Side-chain swaps in a nanobody against a Paenibacillus DUF5659 protein

The target was a DUF5659 domain-containing protein from Paenibacillus: MFSENEFYYCYSMKLFKFLRMDRNISFICSGLHEKSMQKFWQFKRTEDLNKALLDFSQRHYESNKQ

The starting nanobody, numbered sequentially along its chain, was: QVQLVESGGGLVQPGGSLRLSCAASGFTISRYLMGWFRQDPGKEREFVAALLNSSSTTAYADSVKGRFTISRDNAKNTLYLQMNNPKPEDTAVYYCAREKPGAVSVDPDDYDYWGQGTQVTVSS

The two are predicted to dock like this:
Amino acid sequence: MFSENEFYYCYSMKLFKFLRMDRNISFICSGLHEKSMQKFWQFKRTEDLNKALLDFSQRHYESNKQ
Amino acid sequence: QVQLVESGGGLVQPGGSLRLSCAASGFTISRYLMGWFRQDPGKEREFVAALLNSSSTTAYADSVKGRFTISRDNAKNTLYLQMNNPKPEDTAVYYCAREKPGAVSVDPDDYDYWGQGTQVTVSS
């Protein structure tokens, strides 16, 4: 049985571009969230993905401090 | 319920070392992204280090890379911050925190449980 911890659902276009363009991480599929109708991209949670997510958060956080 | 208790703070000399501990209860730390933050008086909490749940993936603030190490002991349900070669600029209250489920972030606003903090003072 799959759990939410096996997948990551990206709803941010900025984050999606970073994952694909900067880190060359491919998504599984994309769609619209049934309730919110927001576009999302589904990724498998890999070590590469988790590191990329932390790097993105750190870059964004450090930028906002300045 | 969920509780985080930091310990191990105190006075340390520059070039020395200090190990902070964060004992967790009410949840299993290996299932969550855990982080260390610090706060100077009058300033916002600052990211120090993070350790992802069941992986070896870590992140560090640039100011502490190569000097501080985050780790955990799953048997003791305890998170650690090893502080080597501390500098006066590292003086702060250090906090252990648990990230909100599903997030992967270094932003303190994405953490929902916090310890009470432990003071670290690096003498000049």

All structures and binding effects here were computed, and none was measured in an experiment.

The first variant combined the binder swaps T58D and V106T, and predicted affinity decreased. T58 in CDR2 had made a backbone hydrogen bond to target K51. V106 in CDR3 had made one to target S57 while resting against S57, Q58 and Y61. The variant could not be placed reliably on the target. Added polarity at either site may have been responsible.

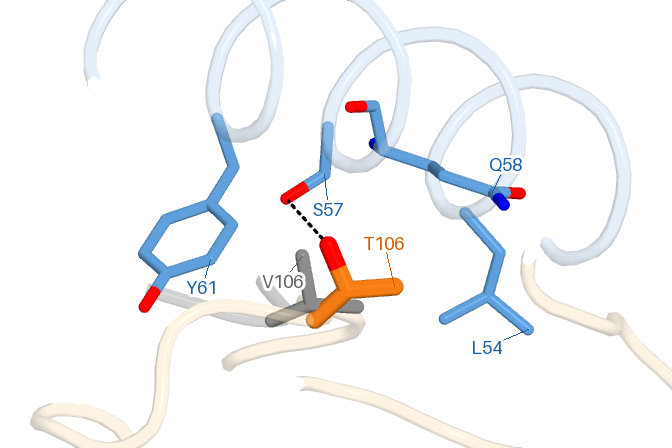
V106T is shown near target L54, S57, Q58 and Y61, with the old side chain gray, the new one orange and target residues blue. Dashes in these pictures mark polar contacts in a single prediction; the discussion ignores those that don't recur across predictions.

L52K in CDR2 was predicted to be damaging. The leucine had lain against target N50, and the lysine's contacts were uncertain. A flexible, charged side chain was probably a poor substitute for compact hydrophobic packing.

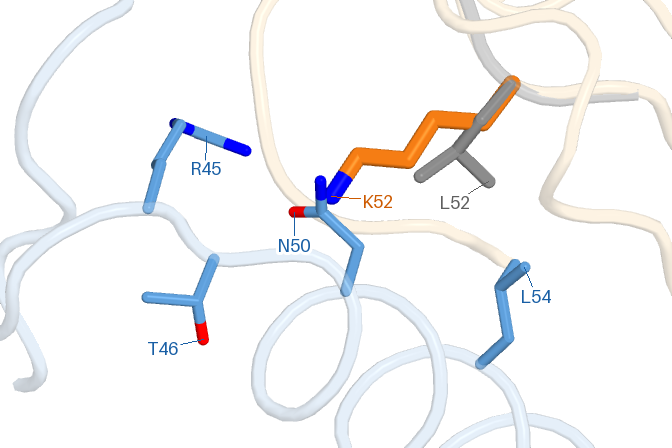
L52K is overlaid on the parent's pose beside target R45, T46, N50 and L54.

S105H in CDR3 was inferior by the score. The serine had hydrogen-bonded to target S57. No dependable complex emerged, but a bulky ring may have been unable to reproduce that short polar link.

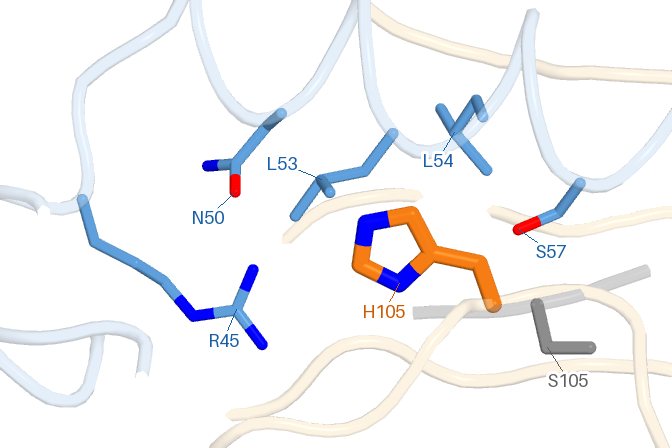
S105H is shown with target R45, N50, L53, L54 and S57.

With L33P, S56G and V104F together, predicted affinity decreased. L33 in CDR1 and V104 in CDR3 had both touched target L54, with V104 also meeting L53, while binder S56 only grazed target E47. The new arrangement was unresolved. Proline could have distorted its loop, or phenylalanine could have crowded the target's leucines.

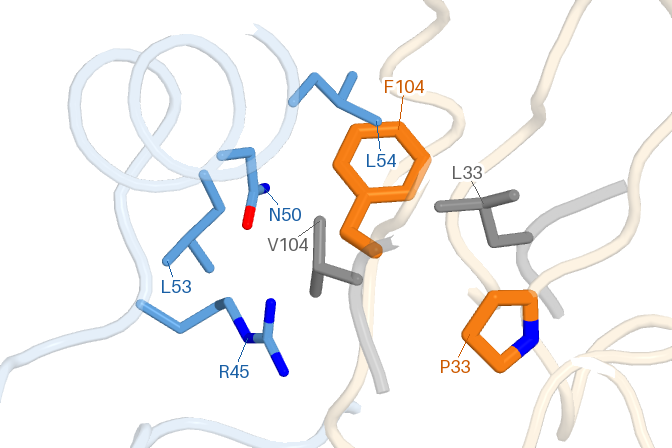
V104F and L33P appear beside target R45, N50, L53 and L54.

T57Y in CDR2 increased predicted affinity, and this variant became the parent. Threonine had hydrogen-bonded to target E47 and touched K51. Tyrosine instead lay across target K51, L54 and D55 and hydrogen-bonded to D55. Binder S54 picked up a bond to target E47, and binder L52 gained contact with K51. The ring probably suited this helix because it could cover the leucine and the lysine's hydrocarbon stem while offering a hydroxyl to the aspartate.

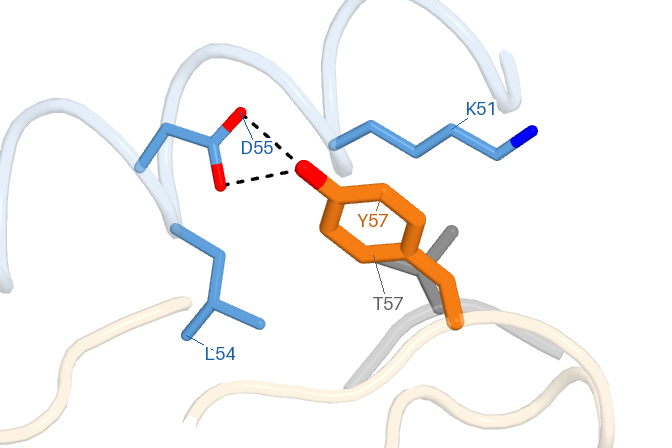
T57Y is shown with target K51, L54 and D55, the old binder overlaid on the new pose.

The combination of S54Y, Y57K and V106Y was far inferior by the score. It replaced the binder's hydrogen-bonding partners for target E47 and D55 and enlarged the valine beside target S57, Q58 and Y61. Without a trustworthy structure, the loss of the ring could not be separated from possible crowding by the new tyrosines.

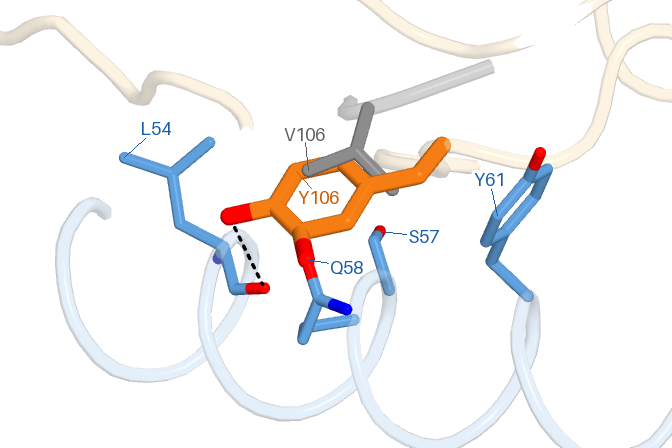
V106Y is shown against target L54, S57, Q58 and Y61.

Pairing L33W with P101I sharply decreased predicted affinity. Binder L33 had rested on target L54, and P101 in CDR3 had brushed target F2. How the variant would sit was unclear. Tryptophan may have been too large, or removing proline may have loosened the loop.

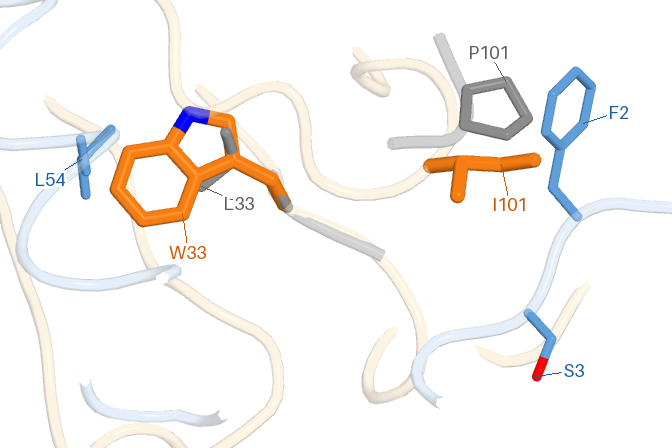
L33W and P101I are overlaid on the parent's pose near target F2, S3 and L54.

N53K, Y57T and K100R were jointly predicted to be damaging. Back as threonine, binder position 57 kept target K51 but gave up L54 and D55. The binder also lost L52's contact with target K51 and F47's backbone hydrogen bond to target Y61, although S56 gained a bond to target E47. The new K53 only skimmed target N5, and position 100 had no lasting contact either way, so losing the tyrosine seemed the likeliest cause.

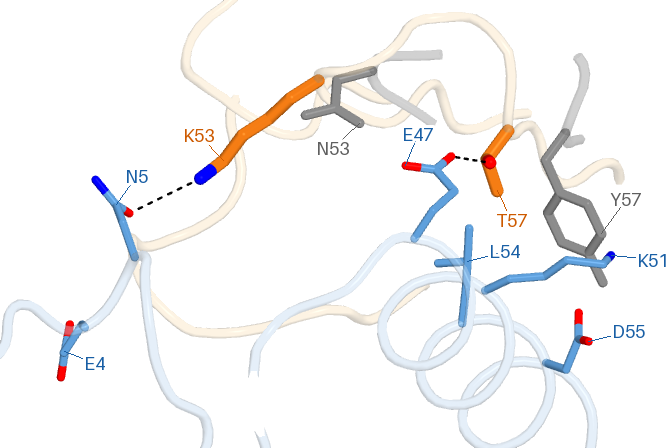
Y57T and N53K appear with target E4, N5, E47, K51, L54 and D55.

The variant carrying L52N and V106T was much inferior by the score. Binder L52 had met target N50, K51 and L54, and V106 had met target S57, Q58 and Y61. Both swaps roughly preserved size while adding polarity, which suggested that hydrophobic character mattered at one or both sites, though no reliable geometry supported this.

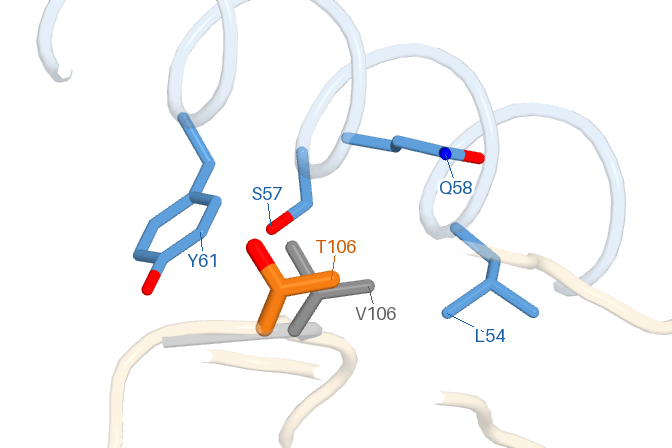
V106T is overlaid on the parent's pose beside target L54, S57, Q58 and Y61.

Predicted affinity decreased steeply with S54Y, V104N and V106S. Binder S54 had bonded to target E47, while the two valines had covered the target helix from N50 to Y61. The variant's placement was uncertain. Polar replacements plausibly weakened that packing, but the tyrosine could also have contributed.

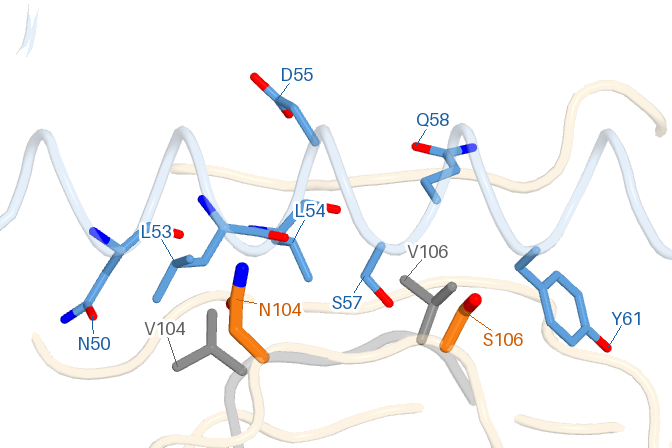
V104N and V106S are overlaid on the parent's pose along target N50, L53, L54, S57, Q58 and Y61.

G102L in CDR3 was predicted to be tolerated, with essentially no change, and the parent was retained. Leucine kept glycine's backbone hydrogen bond to R45, in a target loop, and added contact with target N5. There was apparently room for a side chain, but the extra contact brought no clear benefit.

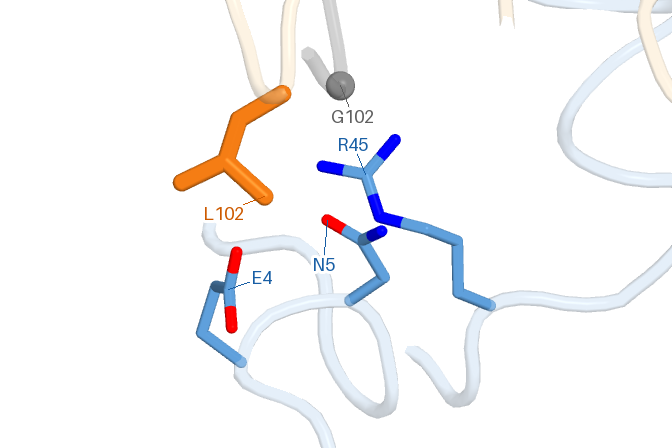
G102L is shown with target E4, N5 and R45.

S56D in CDR2 with E99A in CDR3 was superior by the score, and both swaps entered the parent. Neither position held a persistent contact with the target before or after, so the contacts did not explain the gain, and neither swap could be credited alone.

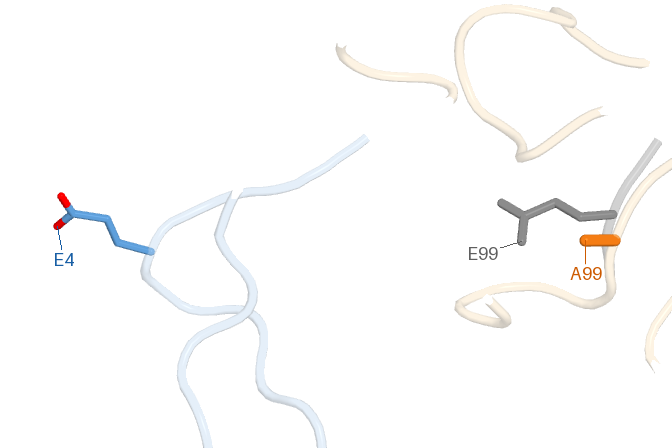
E99A is shown with target E4.

D107T in CDR3 was predicted to be advantageous and was carried forward. Aspartate had lightly touched target S57 and Y61, whereas threonine grazed only S57. The gains lay elsewhere: binder A59 met target Q58, and framework D62 formed a hydrogen bond to Q58 and a backbone hydrogen bond to target E62. Removing the charge may have let the binder settle differently along the helix.

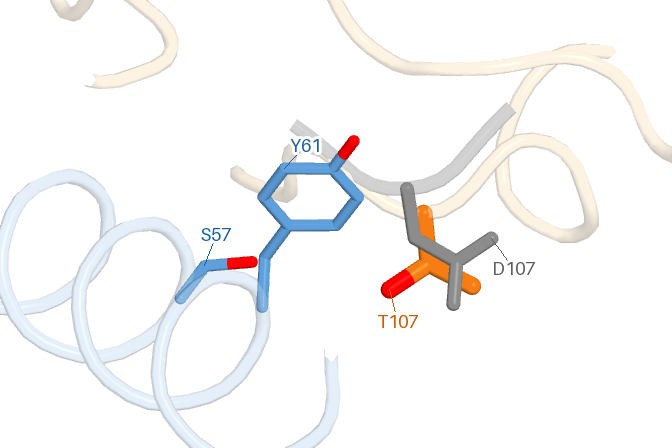
D107T appears beside target S57 and Y61.

Together, S55K, Y57R and V104I greatly decreased predicted affinity. Binder S55 had been at the fringe of target E47 and K51, Y57 had covered target K51, L54 and D55, and V104 had sat against target N50, L53 and L54. No convincing complex was obtained. New positive charges near target K51 may have been repelled, and isoleucine may have overfilled the valine's space.

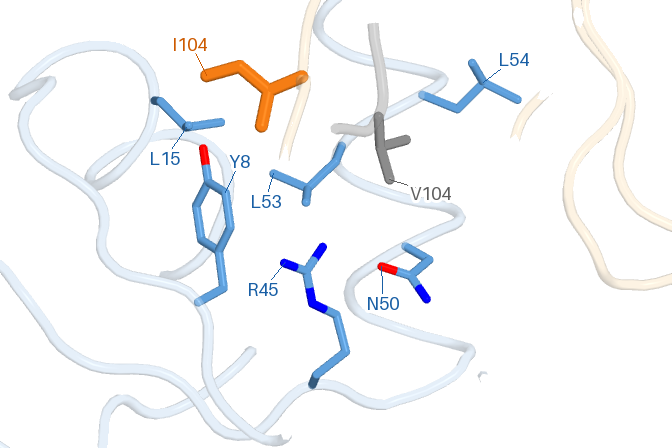
V104I is overlaid on the parent's pose among target Y8, L15, R45, N50, L53 and L54.

The combination of L33V, S54G and G102L was superior by the score and became the parent. V33 gave up a marginal contact with target L54, and G54 lost the hydrogen bond to target E47. L102 again touched target N5 and kept the backbone bond to R45. Since G102L alone had been neutral in an earlier parent, the gain may have depended on the smaller side chains or on the combination. The contacts did not settle this.

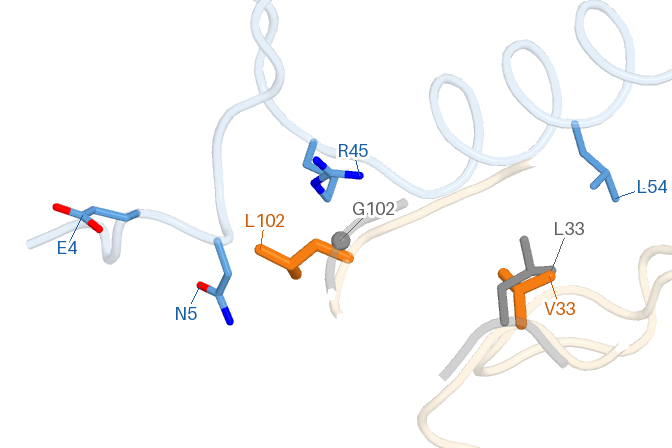
G102L and L33V are shown with target E4, N5, R45 and L54.

Y57P was predicted to be severely damaging. Proline kept none of tyrosine's contacts with target K51, L54 and D55. Binder L52 shifted from target K51 to L54, and binder A59 and D62 both lost hold of target Q58. The damage thus spread along the interface, probably through loss of the ring and perhaps through proline's constraint on the backbone.

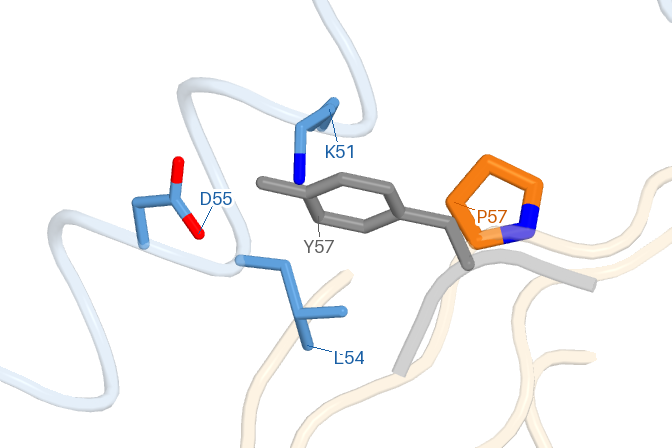
Y57P appears with target K51, L54 and D55.

N53K in CDR2 left predicted affinity about unchanged and was not kept. Asparagine had had no stable partner, and lysine only brushed target N50, as might be expected at the edge of an interface.

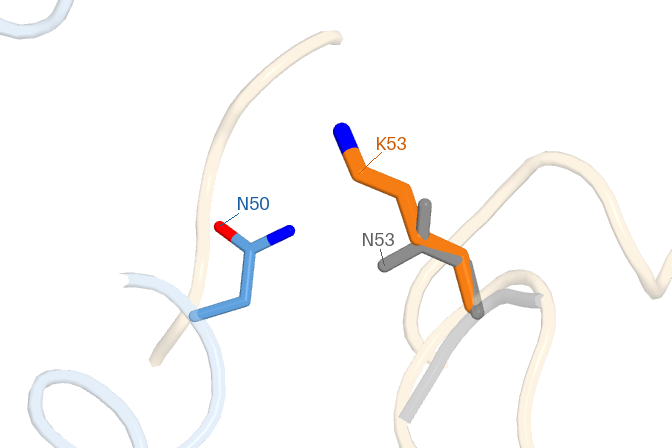
N53K is shown beside target N50.

The best design overall carried L33V, S54G, S56D, T57Y, E99A, G102L and D107T, and was far superior to the start by the score. Its sequence was: QVQLVESGGGLVQPGGSLRLSCAASGFTISRYVMGWFRQDPGKEREFVAALLNGSDYTAYADSVKGRFTISRDNAKNTLYLQMNNPKPEDTAVYYCARAKPLAVSVTPDDYDYWGQGTQVTVSS

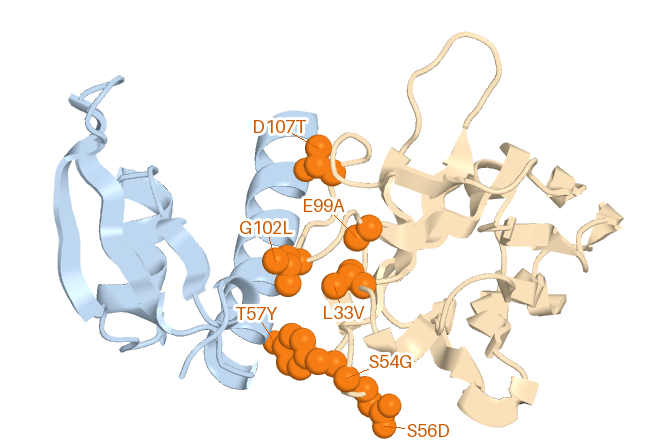
The whole final complex is shown with the target pale blue, the binder pale orange and the side chains that differ from the start as orange spheres.

The predictions favored a binder that followed the target's helical surface from N50 to K65. In the confidently modelled final interface, CDR2 supplied a hydrophobic L52 against target N50 and K51, and a tyrosine at 57 that combined broad packing with a hydrogen bond to target D55. CDR3 supplied compact valines at 104 and 106, a small hydrogen-bonding serine at 105 for target S57, and a backbone bond from position 102 to target R45, available with glycine or leucine. Farther along, binder A59, Y60 and D62 engaged target Q58, framework F47 met target Y61, and framework E46 formed a salt bridge with target K65.

The predictions also preferred threonine to aspartate at binder position 107, and disfavored lysine at 52, histidine at 105 and especially proline at 57. Positive charge at 57 and larger or more polar residues at 104 and 106 also looked best avoided, although that evidence came only from combined swaps.